# Substitutions in a minibinder against a VapC family toxin

The target is a type II toxin-antitoxin system VapC family toxin from unclassified Theionarchaea.

Target sequence: MNLVLDSSVIAKLFIDEKDSDKATELLEKSSTKDIKLIASTLVFYEVGNTILKHLREKDKDGTEYMDQLFFLNIEYSSLDKALAGEAIRTARINDITYYDAVHITLSQRHKSAFVTEDKELLRKFKNAIPMKDALERIEKEPKTTNLRSL

Starting binder, the first reference: SEDKYEIGFGLLAKAYKRRIERAKEELEEVKELLEELEESGSDDEETKKLKKLYRKEIKALKKYIKRLERRYKAIKKLVEKEEEEEEEEERRR

Structure prediction before any mutation:
């Protein structure tokens, strides 16, 4: 089973806010199941900007946060010409930002649920689900004998 | 402050600790399965293949756990560094 993660879900691994425990649970529980966590490389920019906003008052170096973001067991997928074209069309038709459309389009390419807490995206796209529903799907997945190669 | 730090490595450290615990539990389960086969005394080809499979899985799980433990140790150092920086900042106010 594939799950494409919203940047706000990944950001909750570093920023203690509402439902951050669900984000850590997603990372933990997917590791023993036949589950592939996927995200757009756009996440690096979106999460990087979110981290920067939280570091500004603390006068801290954020390099280690970016390092750990790269070390997550997530398959990061780069934008390509076809995905970009699909994303701009999706954004226009559904009246959403181009950034949101990139994540949605990636999830559709992978025939995957898109894991988000964004209420507008949850309403507009039937493959968009909240973390609670993603965790329920993970619980129903059987364990895999090849999980050890992670 | 009663509020925890908004940004930090604590959540990631927790996730890795739980992954290690889960992997160690799986390792013990596979070890028990292998021990049962060895105690059975069976020597047919199917039993030999299954013993080899479990030994391979045990080796892979041990390597995976060692990798997770190295990552966890590195992340814990980041948590400790943040705690020291926060204490220093509070003294400077």
């Amino acid at each position: 089973m594939n799950l494409v993660l919203d940047s706000s879900v990944i950001a909750k691994l570093f920023i203690d806010e509402k439902d951050s425990d669900k984000a850590t649970e997603l990372l933990e529980k997917s590791s023993t199941k036949d589950i592939k966590l996927i995200a757009s490389t756009l996440v690096f920019y979106e999460v990087g900007n979110t981290i920067l906003k939280h570091l500004r008052e603390k006068d801290k170096d954020g390099t280690e946060y970016m390092d750990q973001l790269f070390f997550l067991n997530i398959e990061y997928s780069s934008l390509d010409k076809a995905l970009a074209g699909e994303a701009i069309r999706t954004a226009r038709i559904n009246d959403i930002t181009y950034y949101d459309a990139v994540h949605i389009t990636l999830s559709q390419r992978h025939k995957s649920a898109f894991v988000t807490e964004d209420k507008e995206l949850l309403r507009k796209f039937k493959n968009a689900i909240p973390m609670k529903d993603a965790l329920e799907r993970i619980e129903k997945e059987p364990k895999t004998t090849n999980l050890r190669s992670l | 402050s009663e509020d925890k730090y908004e940004i930090g490595f604590g959540l990631l450290a927790k996730a890795y600790k739980r992954r290690i615990e889960r992997a160690k539990e799986e390792l013990e389960e596979v070890k028990e399965l292998l021990e049962e086969l060895e105690e059975s005394g069976s020597d047919d080809e199917e039993t030999k293949k299954l013993k080899k499979l479990y030994r391979k899985e045990i080796k892979a799980l041990k390597k995976y756990i060692k990798r997770l433990e190295r990552r966890y140790k590195a992340i814990k150092k980041l948590v400790e560094k943040e705690e020291e920086e926060e204490e220093e900042e509070e003294r400077r106010r």

All structures and binding outcomes here are computed predictions rather than measurements.

## E57L and L78V

Problem: Say whether E57L with L78V hurts or helps predicted binding.

Solution: The pair hurts predicted binding. In the binder's second helix, Glu57 forms a salt bridge with target Arg148, and Leu78 rests against target Glu64 and Gln68. The mutant cannot be placed reliably on the target, so either the lost charge or the shorter side chain could be responsible. The reference stays.

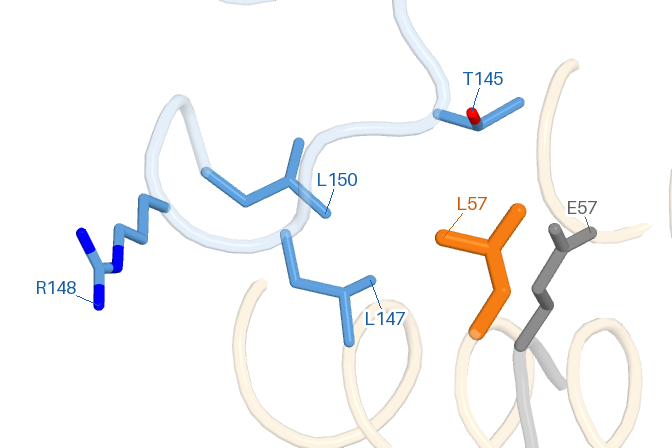
E57L near target Leu147 and Arg148, with the old side chain gray, the new one orange and target residues blue. Each close-up shows one of several predicted models, with close polar atoms joined by dashes; some don't hold up in repeat predictions, and the text doesn't count them.

## L61E, R67F and E82F

Problem: If the binder carried L61E, R67F and E82F, would its modelled binding get stronger?

Solution: No, it is predicted to weaken, and the reference stays. Along the second helix, binder Leu61 touches target Arg148, while binder Arg67 and Glu82 hydrogen-bond to the target's Leu150 backbone and Tyr65, respectively. Phenylalanine side chains can make neither bond, which may matter, but the mutant has no dependable bound model.

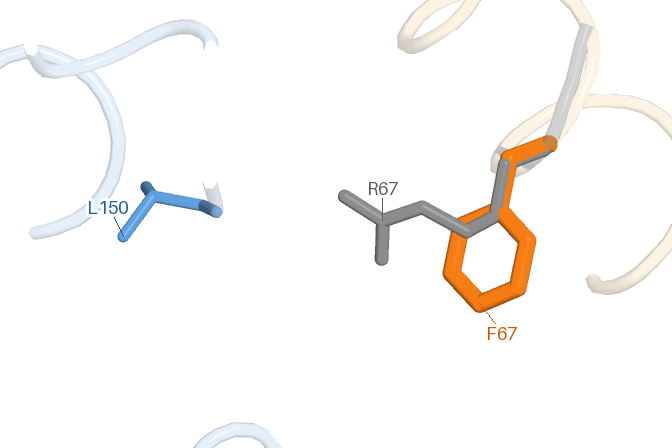
R67F near target Leu150, with the mutant overlaid on the reference pose.

## E6M

Problem: Is E6M expected to increase affinity?

Solution: No; a decrease is expected, so Glu6 remains. This binder loop residue makes a backbone-to-backbone hydrogen bond with target Asp16. Methionine could in principle keep that bond, and the mutant's placement is uncertain, so the contacts do not explain the loss.

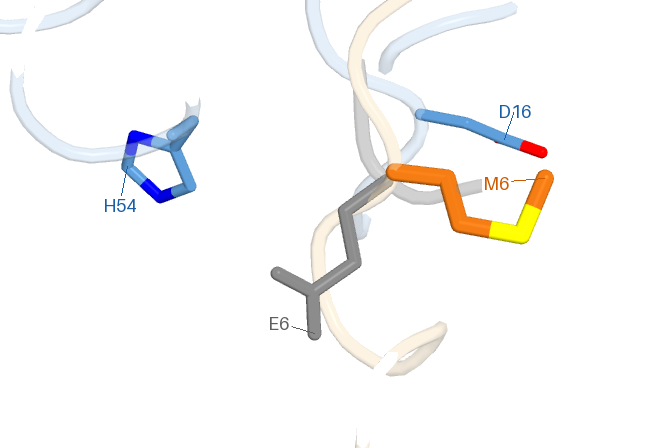
E6M near target Asp16 and His54.

## Y16R, R22E and E82Q

Problem: Do Y16R, R22E and E82Q together hurt or help predicted binding?

Solution: They hurt it in the prediction and are dropped. In the binder's first helix, Tyr16 grazes target Phe71, and Arg22 lies against target Glu28, Lys29 and Thr32, forming a salt bridge with Glu28. Binder Glu82 hydrogen-bonds to target Tyr65. All three substitutions alter charge, and without a reliable mutant complex none can be singled out.

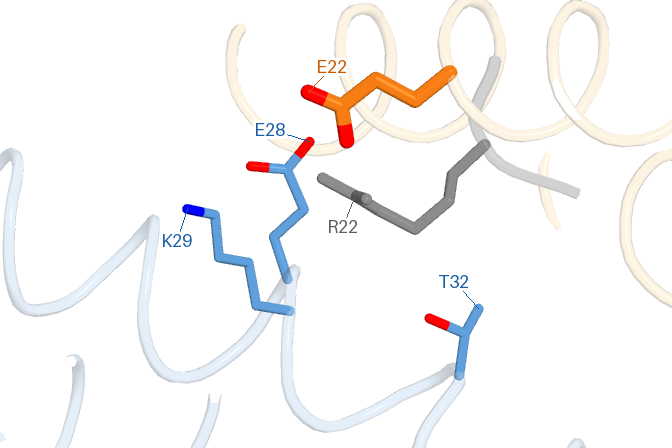
R22E near target Glu28, Lys29 and Thr32.

## I7M, I75N and E82D

Problem: With I7M, I75N and E82D, would modelled binding get stronger?

Solution: No, weaker binding is predicted, and the reference stays. Binder loop residue Ile7 nestles among target Ile15, Ile51, His54, Leu55 and Tyr65, while binder Ile75 only brushes target Gln68. Methionine may fit the largely hydrophobic pocket less well, or the binder's shorter Asp82 may miss target Tyr65. The mutant's position is too uncertain to tell.

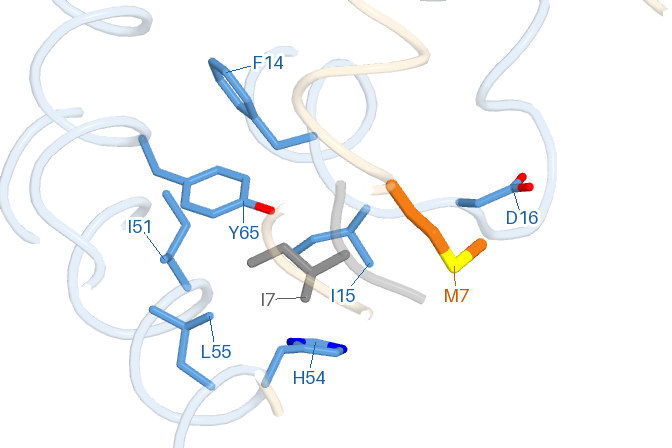
I7M overlaid on the reference pose, among target Ile15, Ile51, His54, Leu55 and Tyr65.

## I7A and V30L

Problem: Are I7A and V30L expected to raise affinity?

Solution: No; a decrease is expected, and neither is kept. Binder Val30, in the first helix, has no consistent target contact, whereas alanine would leave much of the pocket around binder Ile7 empty. Lost hydrophobic packing is the likelier cause, although the mutant yields no trustworthy complex.

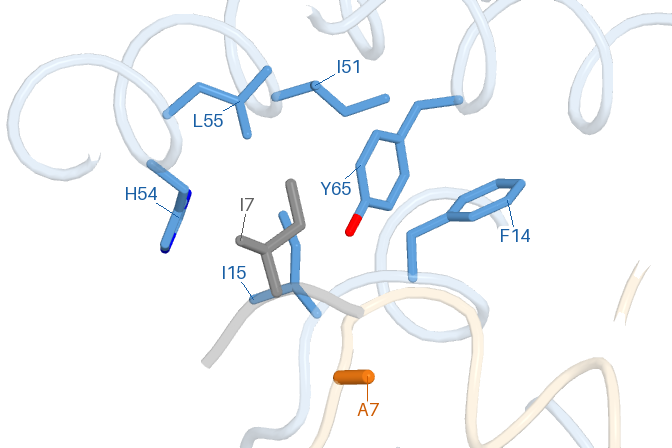
I7A overlaid on the reference pose, among target Ile15, Ile51, Leu55 and Tyr65.

## A60Q

Problem: Say whether A60Q hurts or helps predicted binding.

Solution: Neither; predicted binding is about the same, and Ala60 stays. This residue in the binder's second helix touches target Arg148, while glutamine touches target Leu147 instead. Trading one contact near the target's C-terminus for another apparently gains nothing.

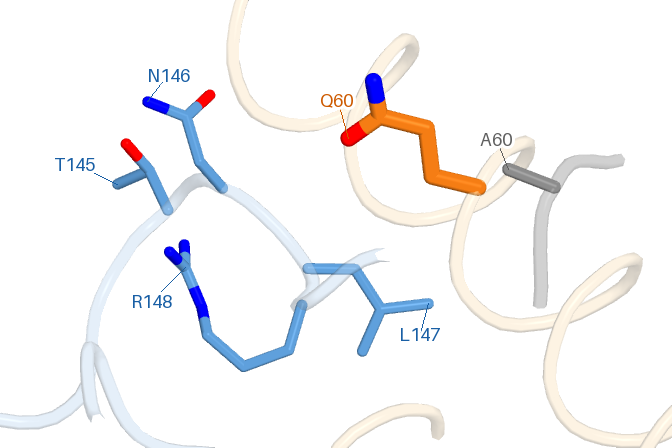
A60Q near target Leu147 and Arg148.

## R19M

Problem: If the binder carried R19M, would its modelled binding get stronger?

Solution: Yes, it is predicted to get much stronger, and this mutant becomes the reference. Arg19, in the binder's first helix, lies against target Glu28 and Ser31. Methionine keeps both contacts and also reaches target Leu27, which suggests that a flexible, nonpolar side chain suits this part of the target helix.

Elsewhere, binder Leu12 gains contact with target Phe14, and binder Leu61 with target Leu147. The improvement comes even though the binder's Gly8 backbone loses a hydrogen bond to target Tyr65 and binder Lys56 approaches the similarly charged target Arg148.

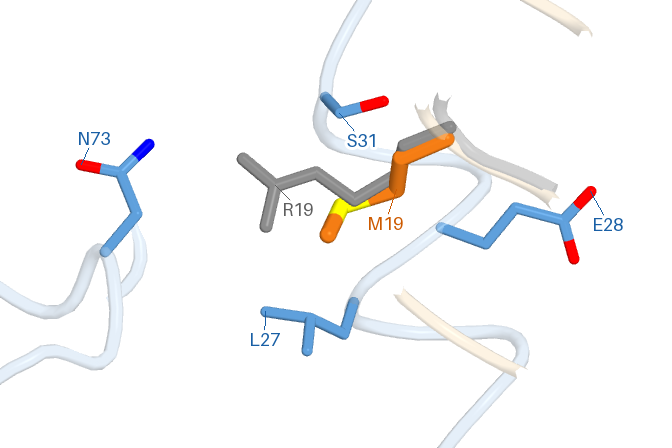
R19M near target Leu27, Glu28 and Ser31.

## A60D, L61E and E85D

Problem: Are A60D, L61E and E85D expected to increase affinity?

Solution: No; little change is expected, and the reference stays. In the binder's second helix, position 60 has no lasting contact before or after, position 61 loses target Leu147, and position 85 loses a glancing contact with target Lys60. Other shifts may compensate: binder Arg18 gains a salt bridge with target Glu28, and binder Leu53 takes over the contact with Leu147.

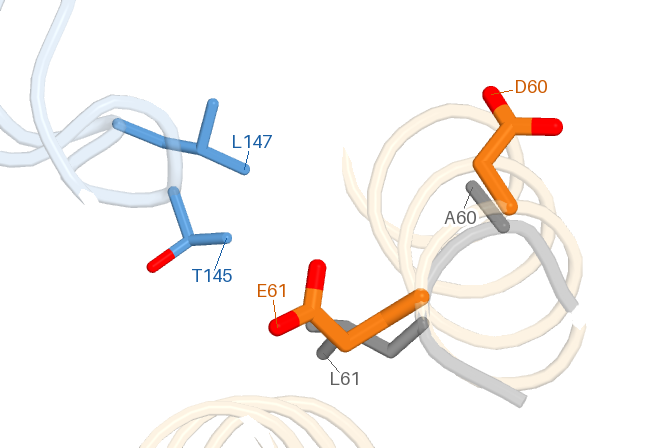
L61E and A60D near target Thr145 and Leu147.

## Y5K

Problem: Does Y5K hurt or help predicted binding?

Solution: Neither; the prediction hardly moves, and Tyr5 stays. This binder loop residue rests against target Glu17. Lysine keeps the contact and adds a salt bridge, but such pairs compete with water, which may explain the lack of benefit.

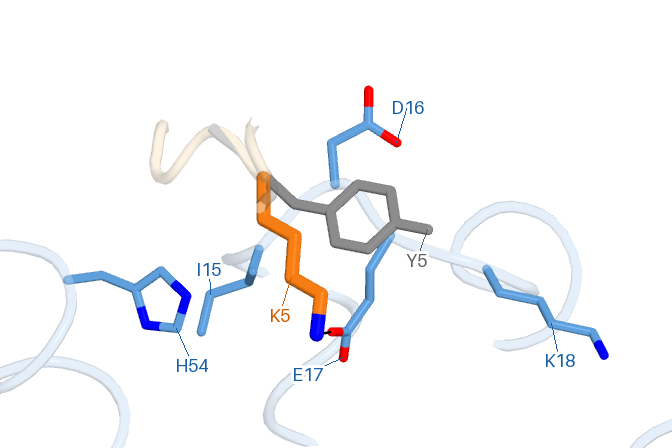
Y5K near target Asp16, Glu17 and Lys18.

## I7Q and A60L

Problem: With I7Q and A60L, would modelled binding get stronger?

Solution: No, it is predicted to weaken greatly, and both are dropped. Binder Ala60 has no persistent contact in this reference, while I7Q puts a polar amide where isoleucine meets target Ile15, Ile51 and Leu55. The mutant cannot be positioned reliably, but the cost of burying that amide is a plausible cause. It fits the losses in the mutants carrying I7M and I7A.

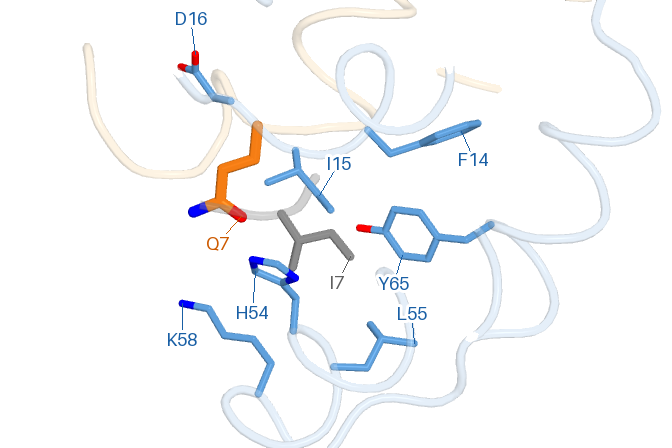
I7Q overlaid on the reference pose, near target Ile15, His54, Leu55 and Tyr65.

## M19Y

Problem: Is M19Y expected to increase affinity?

Solution: No; a large decrease is expected, so Met19 stays. The binder's methionine fits against target Leu27, Glu28 and Ser31, whereas the tyrosine mutant has no dependable bound arrangement. Since methionine also outperforms arginine, the site seems to prefer a slender, uncharged chain to either a charge or a rigid ring.

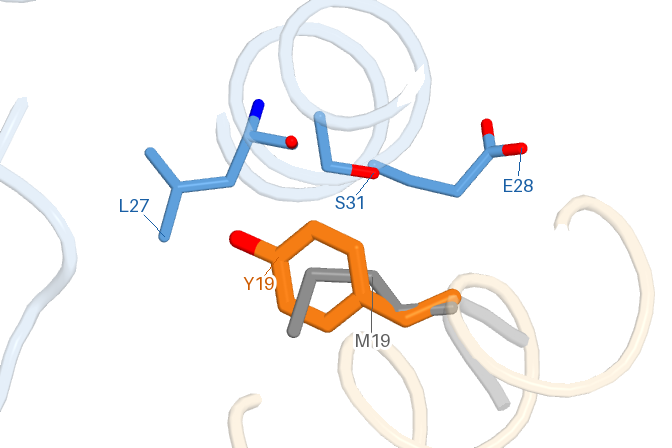
M19Y near target Leu27, Glu28 and Ser31.

## R22D and K56A

Problem: Say whether R22D with K56A hurts or helps predicted binding.

Solution: Neither; predicted binding is about level, and the reference stays. Binder Arg22 touches target Lys29 and forms a salt bridge with target Glu28. Aspartate instead touches target Thr32 and puts a negative charge beside Glu28. Meanwhile K56A, in the second helix, removes a positive charge near target Arg148. The effects may cancel, or both may be small.

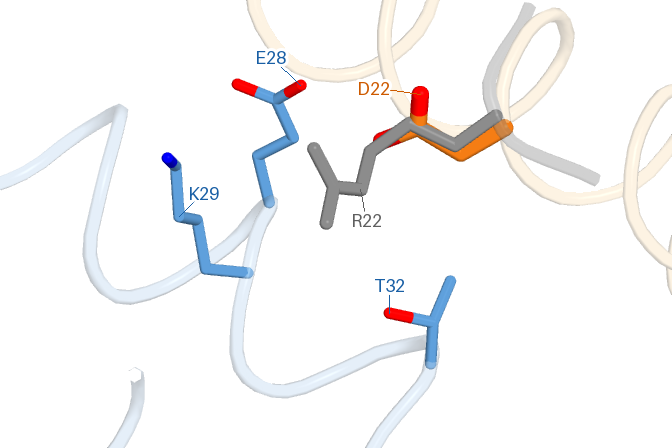
R22D near target Glu28, Lys29 and Thr32.

## Y5S and Y64F

Problem: If the binder carried Y5S and Y64F, would its modelled binding get stronger?

Solution: Yes, stronger binding is predicted, and this mutant becomes the reference. Binder position 5 exchanges its contact with target Glu17 for a serine hydrogen bond to target His54. Position 64, in the binder's second helix, loses its hydroxyl and still only skims target Ser31. The new bond or the less polar ring may help, but neither is tested alone.

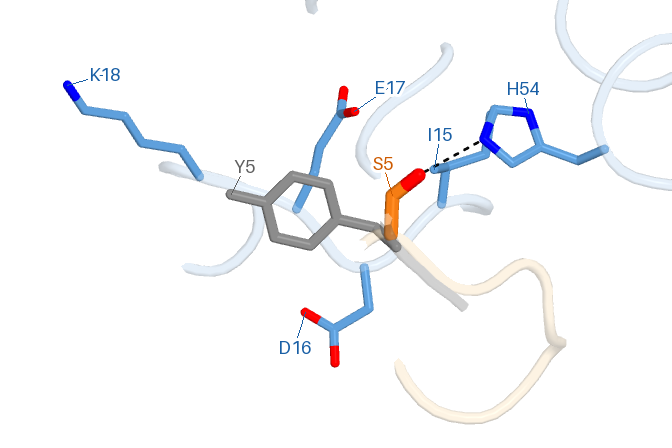
Y5S near target Glu17 and His54.

## L11H, E26Y and E57M

Problem: Are L11H, E26Y and E57M expected to increase affinity?

Solution: Yes, an increase is expected, and all three enter the reference. In the binder's first helix, His11 keeps leucine's contacts with target Leu13, Asp16 and Ser20 and adds a hydrogen bond to Asp16. A hydrogen bond involving backbone replaces the packing against target Thr24.

Binder Tyr26 keeps glutamate's contact with target Lys143, adds target Thr32 and hydrogen-bonds to the backbone of target Thr144. Binder Met57 retains target Thr145 and reaches target Leu147, a suitably nonpolar partner. Any of these could contribute, and the gain comes despite binder Ser5 losing its bond to target His54.

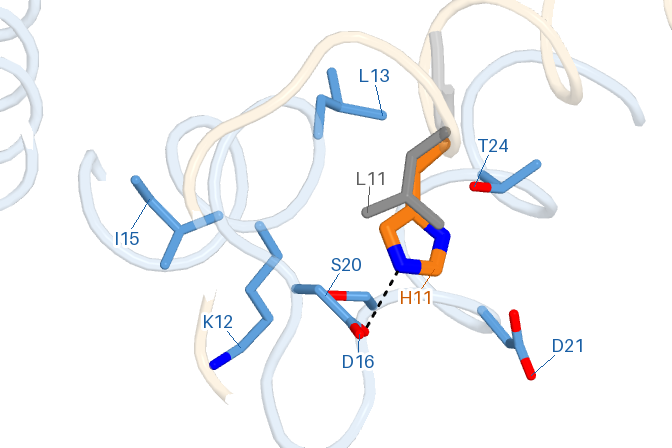
L11H near target Leu13, Asp16, Ser20 and Thr24.

## What the predictions favor

The best design carries Y5S, L11H, R19M, E26Y, E57M and Y64F. Its interface is modelled with confidence, and it is predicted to bind far better than the starting binder.

Final sequence: SEDKSEIGFGHLAKAYKRMIERAKEYLEEVKELLEELEESGSDDEETKKLKKLYRKMIKALKKFIKRLERRYKAIKKLVEKEEEEEEEEERRR

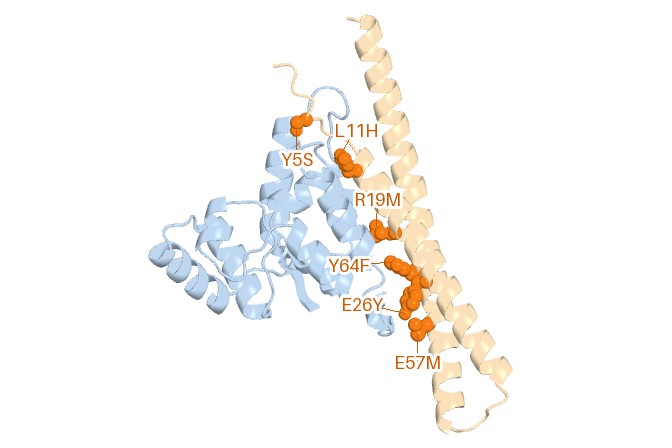
The final complex, with the target pale blue, the binder pale orange and side chains that differ from the start as orange spheres.

The predictions favor a binder that places Ile7 in the pocket formed by target Ile15, Ile51, His54, Leu55 and Tyr65. On either side, binder Glu6 and Gly8 make backbone hydrogen bonds with target Asp16 and Phe14, and binder Phe9 and Leu12 cover target Phe14 and Gln68. The clearest single preference is for flexible, nonpolar methionine at binder position 19, against target Leu27, Glu28 and Ser31.

The binder's hydrogen-bonding His11, aromatic Tyr26 and nonpolar Met57 are favored as a group, as are Ser5 and Phe64. Binder position 60 appears tolerant, and an added salt bridge at position 5 brings no predicted gain.

The predictions argue against arginine or tyrosine at binder position 19 and methionine at position 6. They also disfavor a smaller, unbranched or polar replacement for Ile7, although each appears only alongside other substitutions.